Designing a nanobody against ribosomal protein uS15

The target is small ribosomal subunit protein uS15 from Pseudomonadota: MSLSTEKKAAIVAEFGRDAKDTGSSEVQIALLTAQINHLQAHFAEHKKDHHGRRGLLRMVSRRRKLLDYLKRTDLALYQSTIARLGLRR

The starting binder is a nanobody: QVQLVESGGGLVQPGGSLRLSCAASGFAFEFLAINWVRQPPGKGLEWVSAINMNGSDTYYADSVEGRFTIIRDNDKKMVYLQMTSLKTEDTAVYYCARVKPVRGSPEGPIIDPEGQGTQVTVSS

Predicted starting complex, target first:
């Protein structure tokens, strides 16, 4: 299950430089984080959904790659992004 | 418009308990970590606690760990701070806040209060 268009727009408005900033790393990390959290709640209720489990692992891996990239390219924005999302190490 | 409204403060004796509330509106509350910070008399802001977007991870300053509990209810757009075993050192104005986006700033993440806060006074 994916995020609604309305929820995606809210995340873009909150994390992007403007309402049209859909491609930046911090926006993509925020979208992935919301989707990951949604899927984790789904698995707590529907343990037999193995299809969704594979998707979750791919999203976690992609978020890690984006976080690593952001940390290398803009440390301050990386720290702000993990703090805003509650992704403390 | 963005609003964070704190409530539930008051005067309590040392060892007492109090529950603070934070009502949020006008922003993407369910997708952000929420923080409690406090400002003791004559001092700057001090970080107290944080909770991630779904409440699965909670964080506390060493000075309050074991005594304070942060909770959120995303359906009601509320965050709470349950305080127990209060000490005179906990006297402060308490604020809930989100972390502001930081682009190109050398100072790192910034937590600025956006509401008026709620006064907690712990005194005999």
């Amino acid at each position: 299950m994916s995020l609604s268009t309305e929820k995606k727009a809210a995340i873009v408005a909150e994390f992007g430089r403007d309402a049209k900033d859909t491609g930046s790393s911090e926006v993509q990390i925020a979208l992935l984080t919301a989707q990951i959290n949604h899927l984790q709640a789904h698995f707590a209720e529907h343990k037999k959904d193995h299809h969704g489990r594979r998707g979750l692992l791919r999203m976690v891996s992609r978020r890690r790659k984006l976080l690593d990239y952001l940390k290398r390219t803009d440390l301050a924005l990386y720290q702000s992004t993990i703090a805003r999302l509650g992704l403390r190490r | 418009q963005v609003q964070l409204v704190e409530s539930g403060g008051g005067l309590v004796q040392p060892g007492g308990s109090l529950r603070l509330s934070c009502a949020a509106s006008g922003f993407a509350f369910e997708f952000l970590a929420i923080n409690w910070v406090r400002q003791p008399p004559g001092k700057g802001l001090e970080w107290v606690s944080a909770i991630n977007m779904n409440g699965s991870d909670t964080y506390y300053a060493d000075s309050v760990e074991g005594r304070f509990t942060i909770i959120r209810d995303n359906d009601k757009k509320m965050v709470y701070l349950q305080m127990t075993s209060l000490k005179t050192e906990d006297t402060a104005v308490y604020y809930c806040a989100r972390v502001k986006p930081v682009r190109g700033s050398p100072e790192g993440p910034i937590i600025d209060p956006e509401g008026q806060g709620t006064q907690v006074t712990v005194s005999s």

The site spans target helices carrying Lys7 to Phe15, Ala34 and Asn37, and Ala76 to Leu85, along with loop residues Asp74, Gly86, Arg88 and Arg89. Residues below belong to the binder unless assigned to the target, and numbering is sequential, with no antibody scheme. All structures and changes in binding described here come from computation, and none has been measured.

What does P101R do, placing a positive charge where proline rests against target Arg84?

Result: Predicted binding is essentially unchanged, so Pro101 stays. Arg101 forms a salt bridge with target Glu26, hydrogen-bonds to the backbone of target Phe15 and meets target Leu77 and Arg84. Repulsion from Arg84, or the lost contact between Pro109 and target Ser80, may offset these additions.

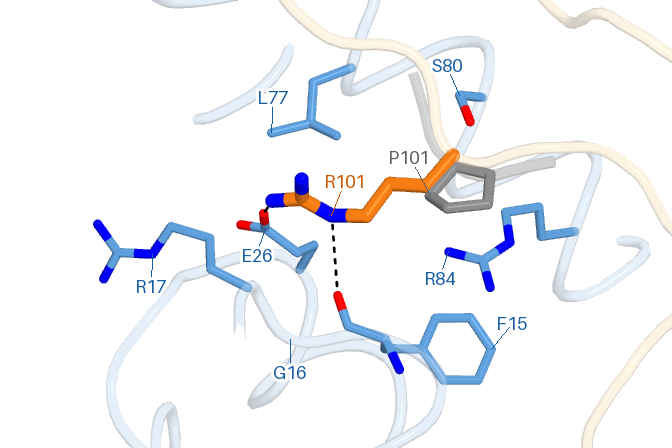
P101R near target Phe15, Glu26, Leu77 and Arg84, with the old side chain gray, the new one orange and target residues blue. Each close-up shows one of several predicted models, with close polar atoms joined by dashes; only those that persist from model to model count as bonds in the text.

How does the starting design respond to two hydrophobic replacements, F31L+V102I?

Result: The mutant underperforms in silico and is dropped. Originally, Phe31 lies against target Lys7, Ile11 and Ala34, and Val102 against target Ser80. The mutant cannot be placed reliably, so contacts cannot show which replacement is responsible.

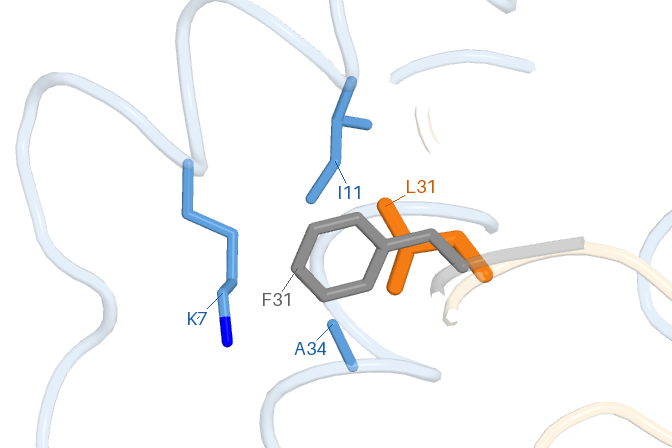
F31L with target Lys7, Ile11 and Ala34.

What happens when N52L+R103G removes two polar side chains?

Result: Predicted binding is reduced, and the starting design stands. Asn52 touches target Gly86, while Arg103 forms salt bridges with target Asp21 and Glu26. Glycine cannot supply those bridges, a possible cost, but the mutant has no dependable structure.

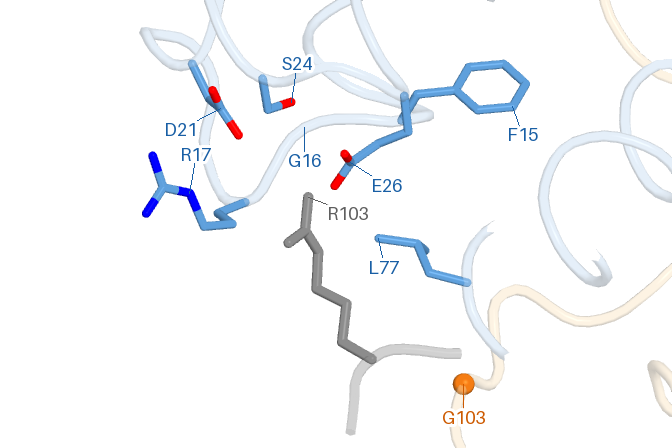
R103G with target Arg17, Asp21 and Glu26.

What comes of M53P, which exchanges a flexible side chain for a rigid ring?

Result: A predicted gain makes this the best design so far. Met53 lies against target Thr33 and Asn37, whereas Pro53 meets target Leu85, and Arg103 gains a hydrogen bond to the backbone of target Phe15. Proline may steady its loop while offering leucine a compact nonpolar partner.

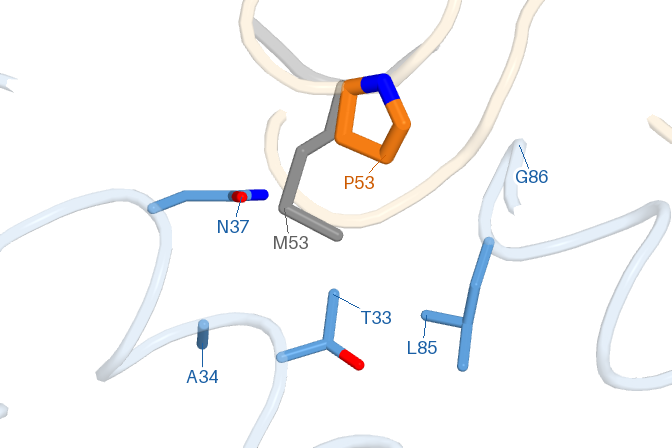
M53P with target Thr33, Asn37 and Leu85.

With Pro53 in place, what does G104F do?

Result: The calculation shows no real preference, and Gly104 remains. Its backbone hydrogen bond to target Asp74 disappears in the mutant, and phenylalanine finds no lasting partner, suggesting that this position contributes little.

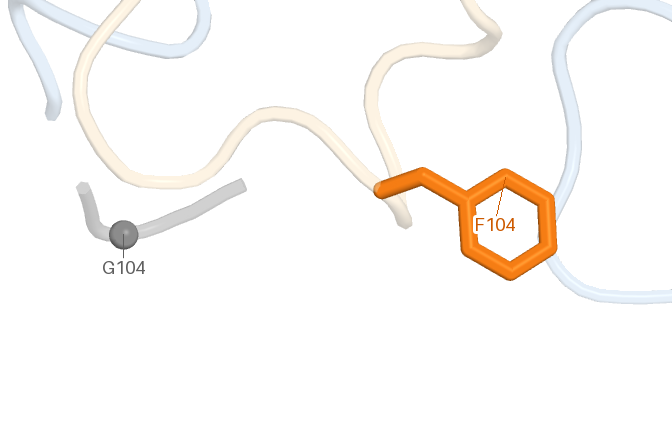
G104F, with the old binder laid onto the new pose.

How do two larger neighbors, L32Y+A33L, fare?

Result: The pair is strongly disfavored by the calculation and is discarded. Leu32 sits among target Glu14, Phe15 and Arg84, and the backbone of Ala33 hydrogen-bonds to that of Arg84. Added bulk may prevent this close approach, although no reliable mutant structure confirms it.

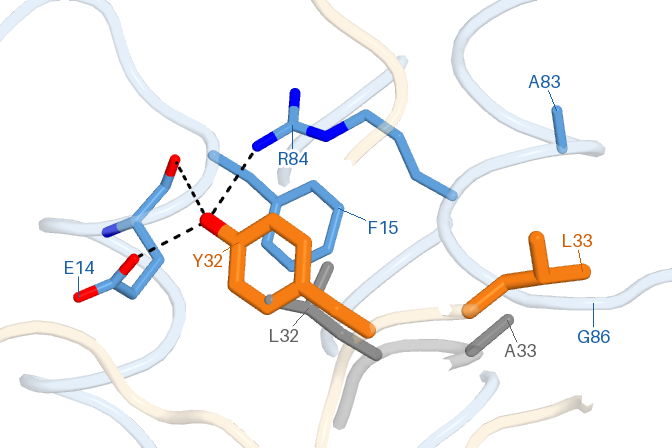
L32Y+A33L with target Glu14, Phe15 and Arg84.

What about L32F alone?

Result: Predicted binding is sharply reduced, so Leu32 stays. The mutant's placement is uncertain, but this time position 32 alone is responsible. The space between target Glu14, Phe15 and Arg84 seems to suit a branched aliphatic side chain better than an aromatic ring.

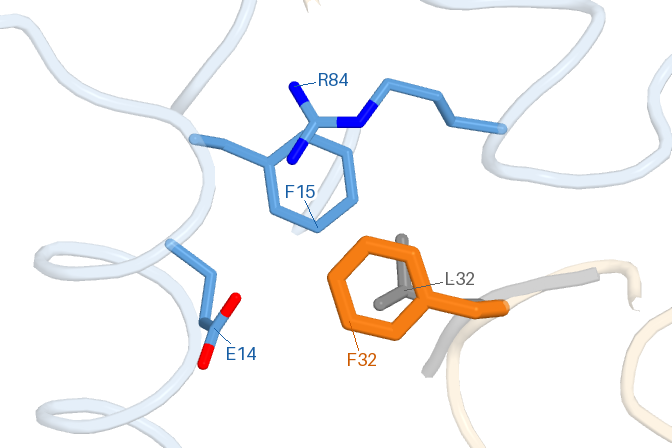
L32F with target Glu14, Phe15 and Arg84.

What does A33E do, putting an acid near target Arg84?

Result: There is a large predicted loss, and Ala33 is retained. No trustworthy complex emerges. Since the two backbones bond directly here, glutamate may lack room, however attractive the nearby positive charge looks.

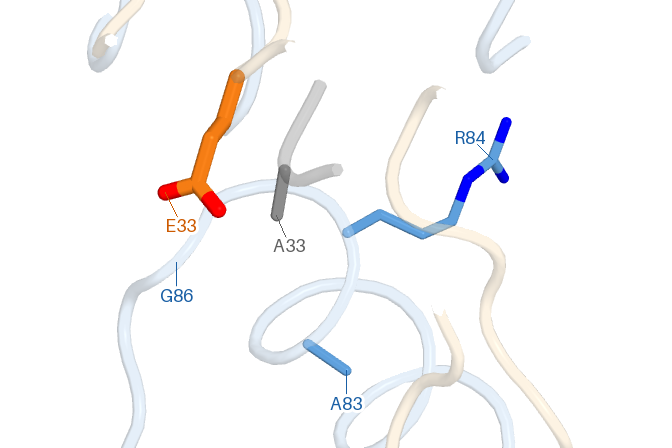
A33E with target Ala83, Arg84 and Gly86.

How does V102Y+P106D affect the long third binding loop?

Result: Predicted binding is improved, and both replacements are carried forward. Val102 makes backbone hydrogen bonds with target Leu77 and Ser80; Tyr102 instead lies across both and target Ala76. Position 106 has no stable contact before or after. The broad ring plausibly outweighs losses elsewhere, including the salt bridge from Arg103 to target Glu26, but Asp106 could contribute indirectly.

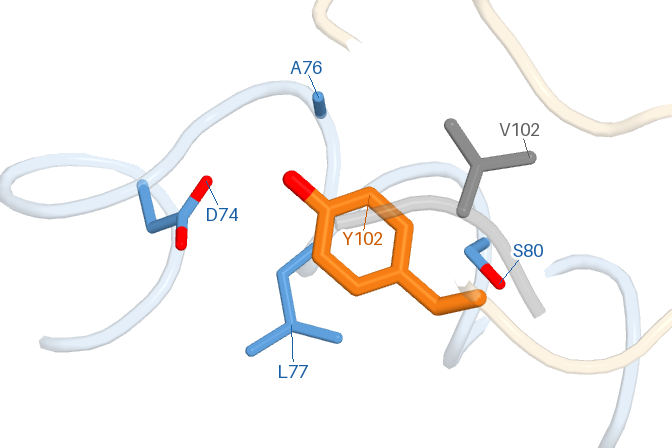
V102Y with target Ala76, Leu77 and Ser80.

What if F27I+F31L turns two aromatic residues aliphatic?

Result: This mutant falls far behind in silico and is set aside. Phe27 only grazes target Glu14, whereas Phe31 engages target Lys7, Ile11 and Ala34. Suspicion falls on F31L, now present in two disfavored mutants, though neither isolates it or yields a reliable structure.

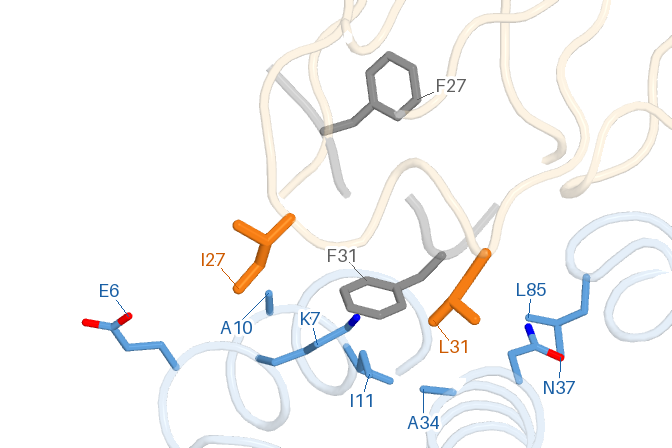
F27I+F31L with target Lys7, Ala10, Ile11 and Ala34.

Does Y59E, an acid near target Arg88 and Arg89, make a difference?

Result: Predicted binding stays about level, and Tyr59 is kept. Tyrosine only brushes target Gly86 and Arg88, and glutamate scarcely reaches Arg89. No salt bridge forms despite the opposite charges.

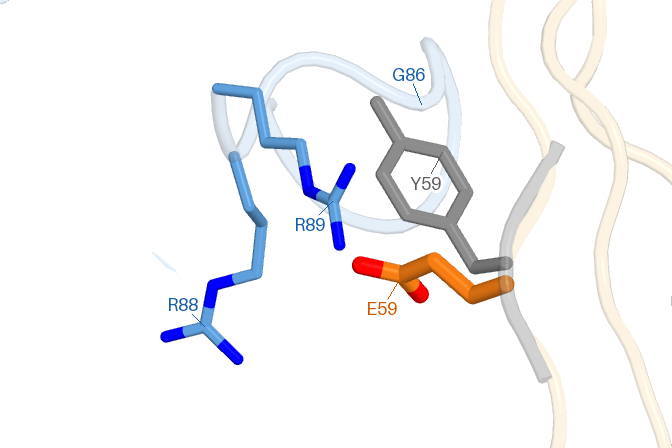
Y59E with target Gly86, Arg88 and Arg89.

What follows when Y102D trades the ring for a short acid?

Result: The predicted loss is large, so Tyr102 stays. Asp102 makes a backbone hydrogen bond to target Ser80 but gives up the packing against target Ala76, Leu77 and Ser80. This mostly nonpolar patch probably offers a charged group little in return for shedding water.

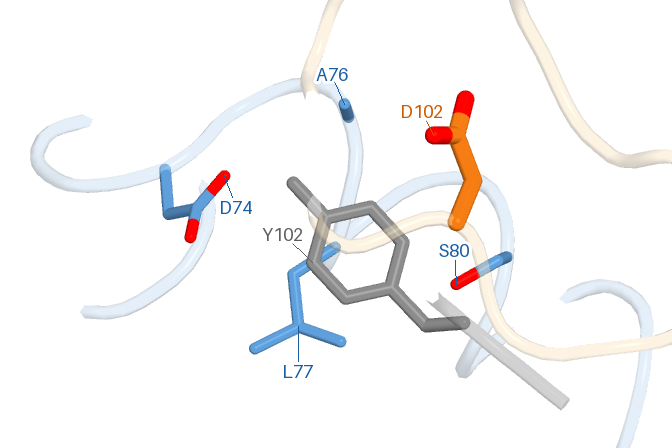
Y102D with target Ala76, Leu77 and Ser80.

How does shifting the proline along the loop, through P101V+Y102P, turn out?

Result: The calculation heavily disfavors it, and neither replacement is adopted. Val101 preserves the contact with target Arg84, but Pro102 merely skims target Ser80. Losing the tyrosine's surface is a likely cause, perhaps compounded by altered loop geometry.

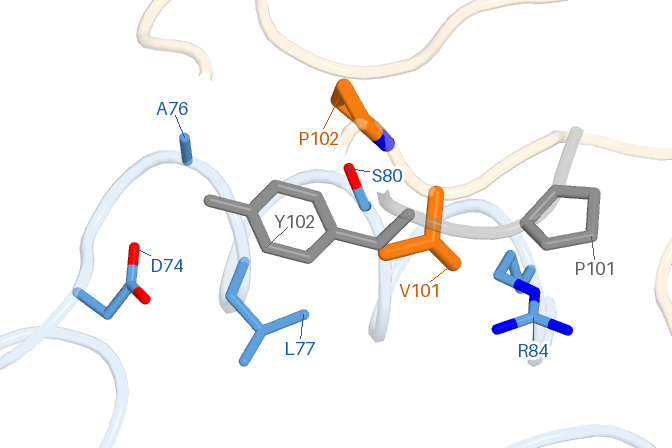
P101V+Y102P with target Leu77, Ser80 and Arg84.

What does the longer side chain of V99M bring?

Result: Predicted binding drops steeply, and Val99 remains. Valine rests against target Ala83 and Arg84; methionine engages Arg84 but leaves Ala83. Contacts also shift elsewhere: Pro53 gains target Gly86, while Asn52 loses it and Phe31 loses target Lys7. The extra length may nudge the whole binder out of position.

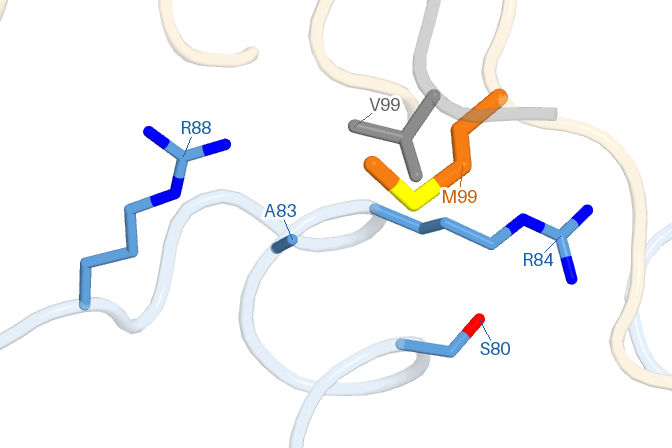
V99M with target Ala83 and Arg84.

What is the effect of two serines, N52S+D57S?

Result: The mutant outperforms the best design so far in silico and takes its place. Ser52 touches target Gly86 more lightly than Asn52 does, and Tyr59 gains a hydrogen bond to that glycine's backbone. Position 57 has no steady partner either way. A smaller residue 52 may let Tyr59 approach, but removing the charge at 57 could also matter.

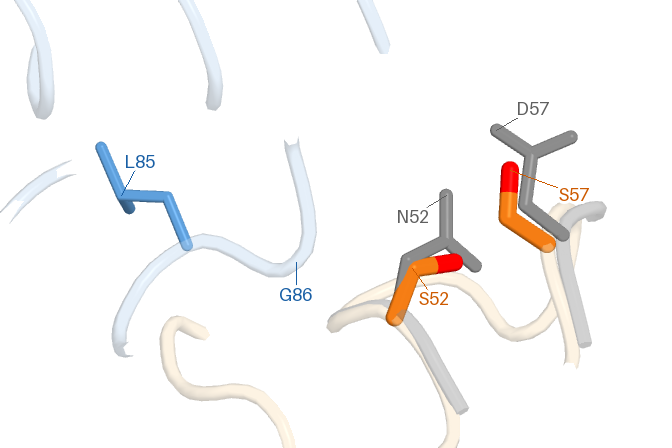
N52S+D57S with target Leu85 and Gly86.

How does N35E fare beside the target's terminal arginines?

Result: It brings a predicted loss, so Asn35 stays. A hydrogen bond to target Arg88 gives way to a salt bridge with target Arg89, and Pro109 loses contact with target Ala83. The new charge pair apparently does not repay what is disturbed.

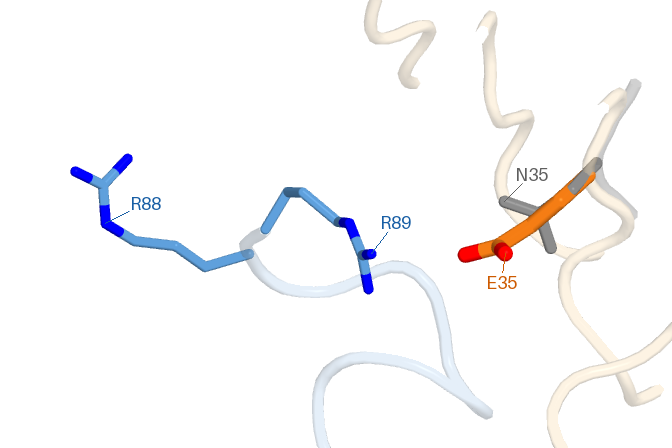
N35E with target Arg88 and Arg89.

What happens with F31M+P109V, which keeps both positions nonpolar?

Result: Predicted binding is greatly reduced, and the pair is dropped. Val109 meets target Gln79 and Ala83 just as proline does. Met31 retains target Ile11 and Ala34 but loses target Lys7, whose salt bridge with Glu30 also vanishes. Asn54 leaves target Asn37, and Tyr59 loses its bond to target Gly86. This points toward position 31 without clearing Val109.

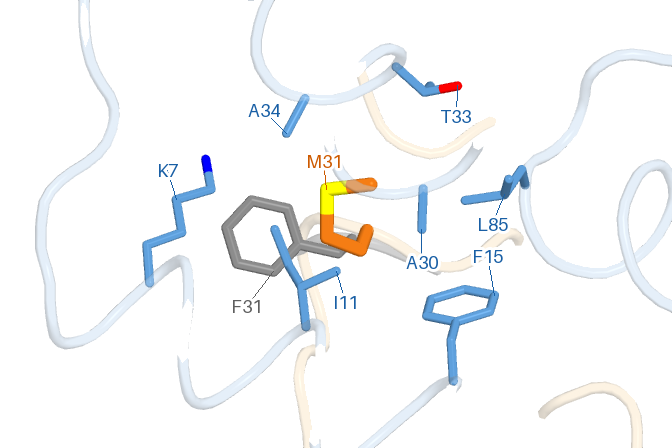
F31M with target Lys7, Ile11 and Ala34.

What if methionine returns alongside a new histidine, in F27H+P53M?

Result: The mutant underperforms by a wide margin in silico and is not kept. Met53 reaches target Thr33 and Asn37 as well as Leu85, but His27 has no steady contact, and Leu32 parts from target Arg84. This agrees with the earlier preference for proline, although histidine may share the blame.

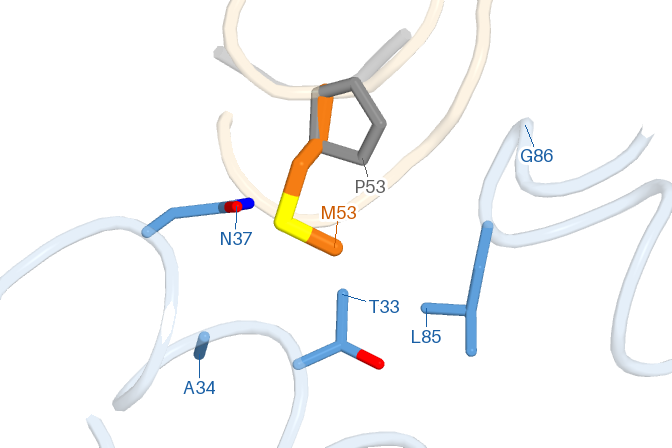
P53M with target Thr33, Asn37 and Leu85.

How does Y102V+S105I, restoring valine and adding a nearby isoleucine, compare?

Result: A large predicted loss rules it out. Tyr102 covers target Ala76, Leu77 and Ser80, while Ser105 hardly reaches Ala76. The mutant's binding mode is unresolved, and because earlier designs tolerate Val102, the missing ring may not be the whole explanation.

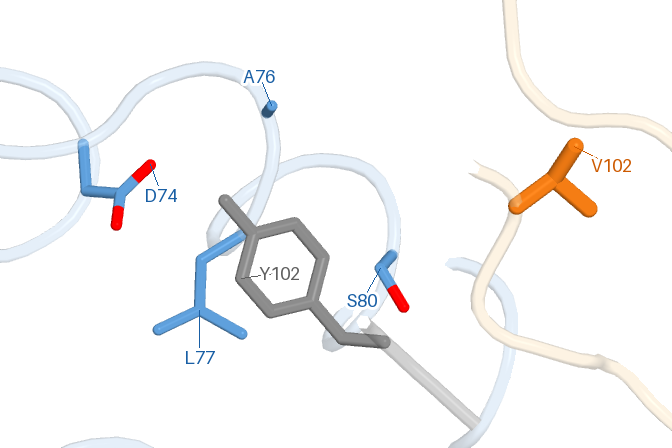
Y102V, laid onto the earlier design's pose, with target Ala76, Leu77 and Ser80.

The best design overall carries N52S+M53P+D57S+V102Y+P106D. Its predicted binding is much better than that of the start, and its modelled interface is moderately confident.

Its sequence is: QVQLVESGGGLVQPGGSLRLSCAASGFAFEFLAINWVRQPPGKGLEWVSAISPNGSSTYYADSVEGRFTIIRDNDKKMVYLQMTSLKTEDTAVYYCARVKPYRGSDEGPIIDPEGQGTQVTVSS

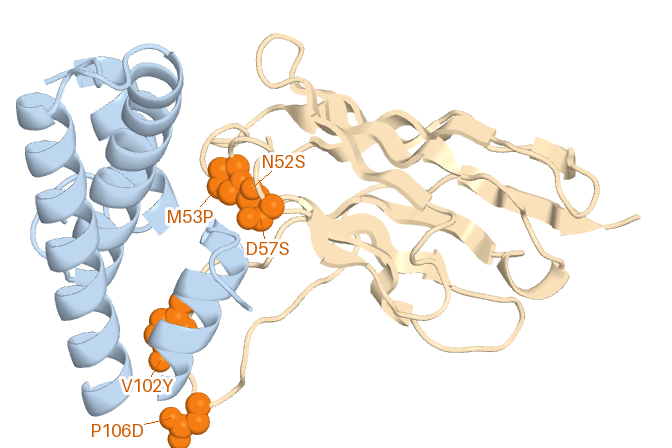
The final complex, with the target pale blue, the binder pale orange and the changed side chains as orange spheres.

Against this target, the predictions favor a close-fitting center: Leu32 against target Glu14, Phe15 and Arg84, a small Ala33 beside the Arg84 backbone, and a short, branched Val99 on target Ala83 and Arg84. Aromatic rings appear to suit the flanks, with Tyr102 over target Ala76, Leu77 and Ser80, and Phe31 over target Lys7, Ile11 and Ala34, although the evidence for Phe31 comes only from paired replacements.

The favored design also sets a compact Pro53 against target Leu85. Its polar contacts include salt bridges from Glu30 to target Lys7 and from Arg98 to target Glu14, and hydrogen bonds from Asn35 to target Arg88 and from Tyr59 to target Gly86. The predictions argue against enlarging positions 32, 33 or 99, removing the flanking rings, or placing acids at 33, 35 or 102. Adding a salt bridge at 35 or 101 brings no predicted gain, suggesting that fit matters more here than extra charge pairs.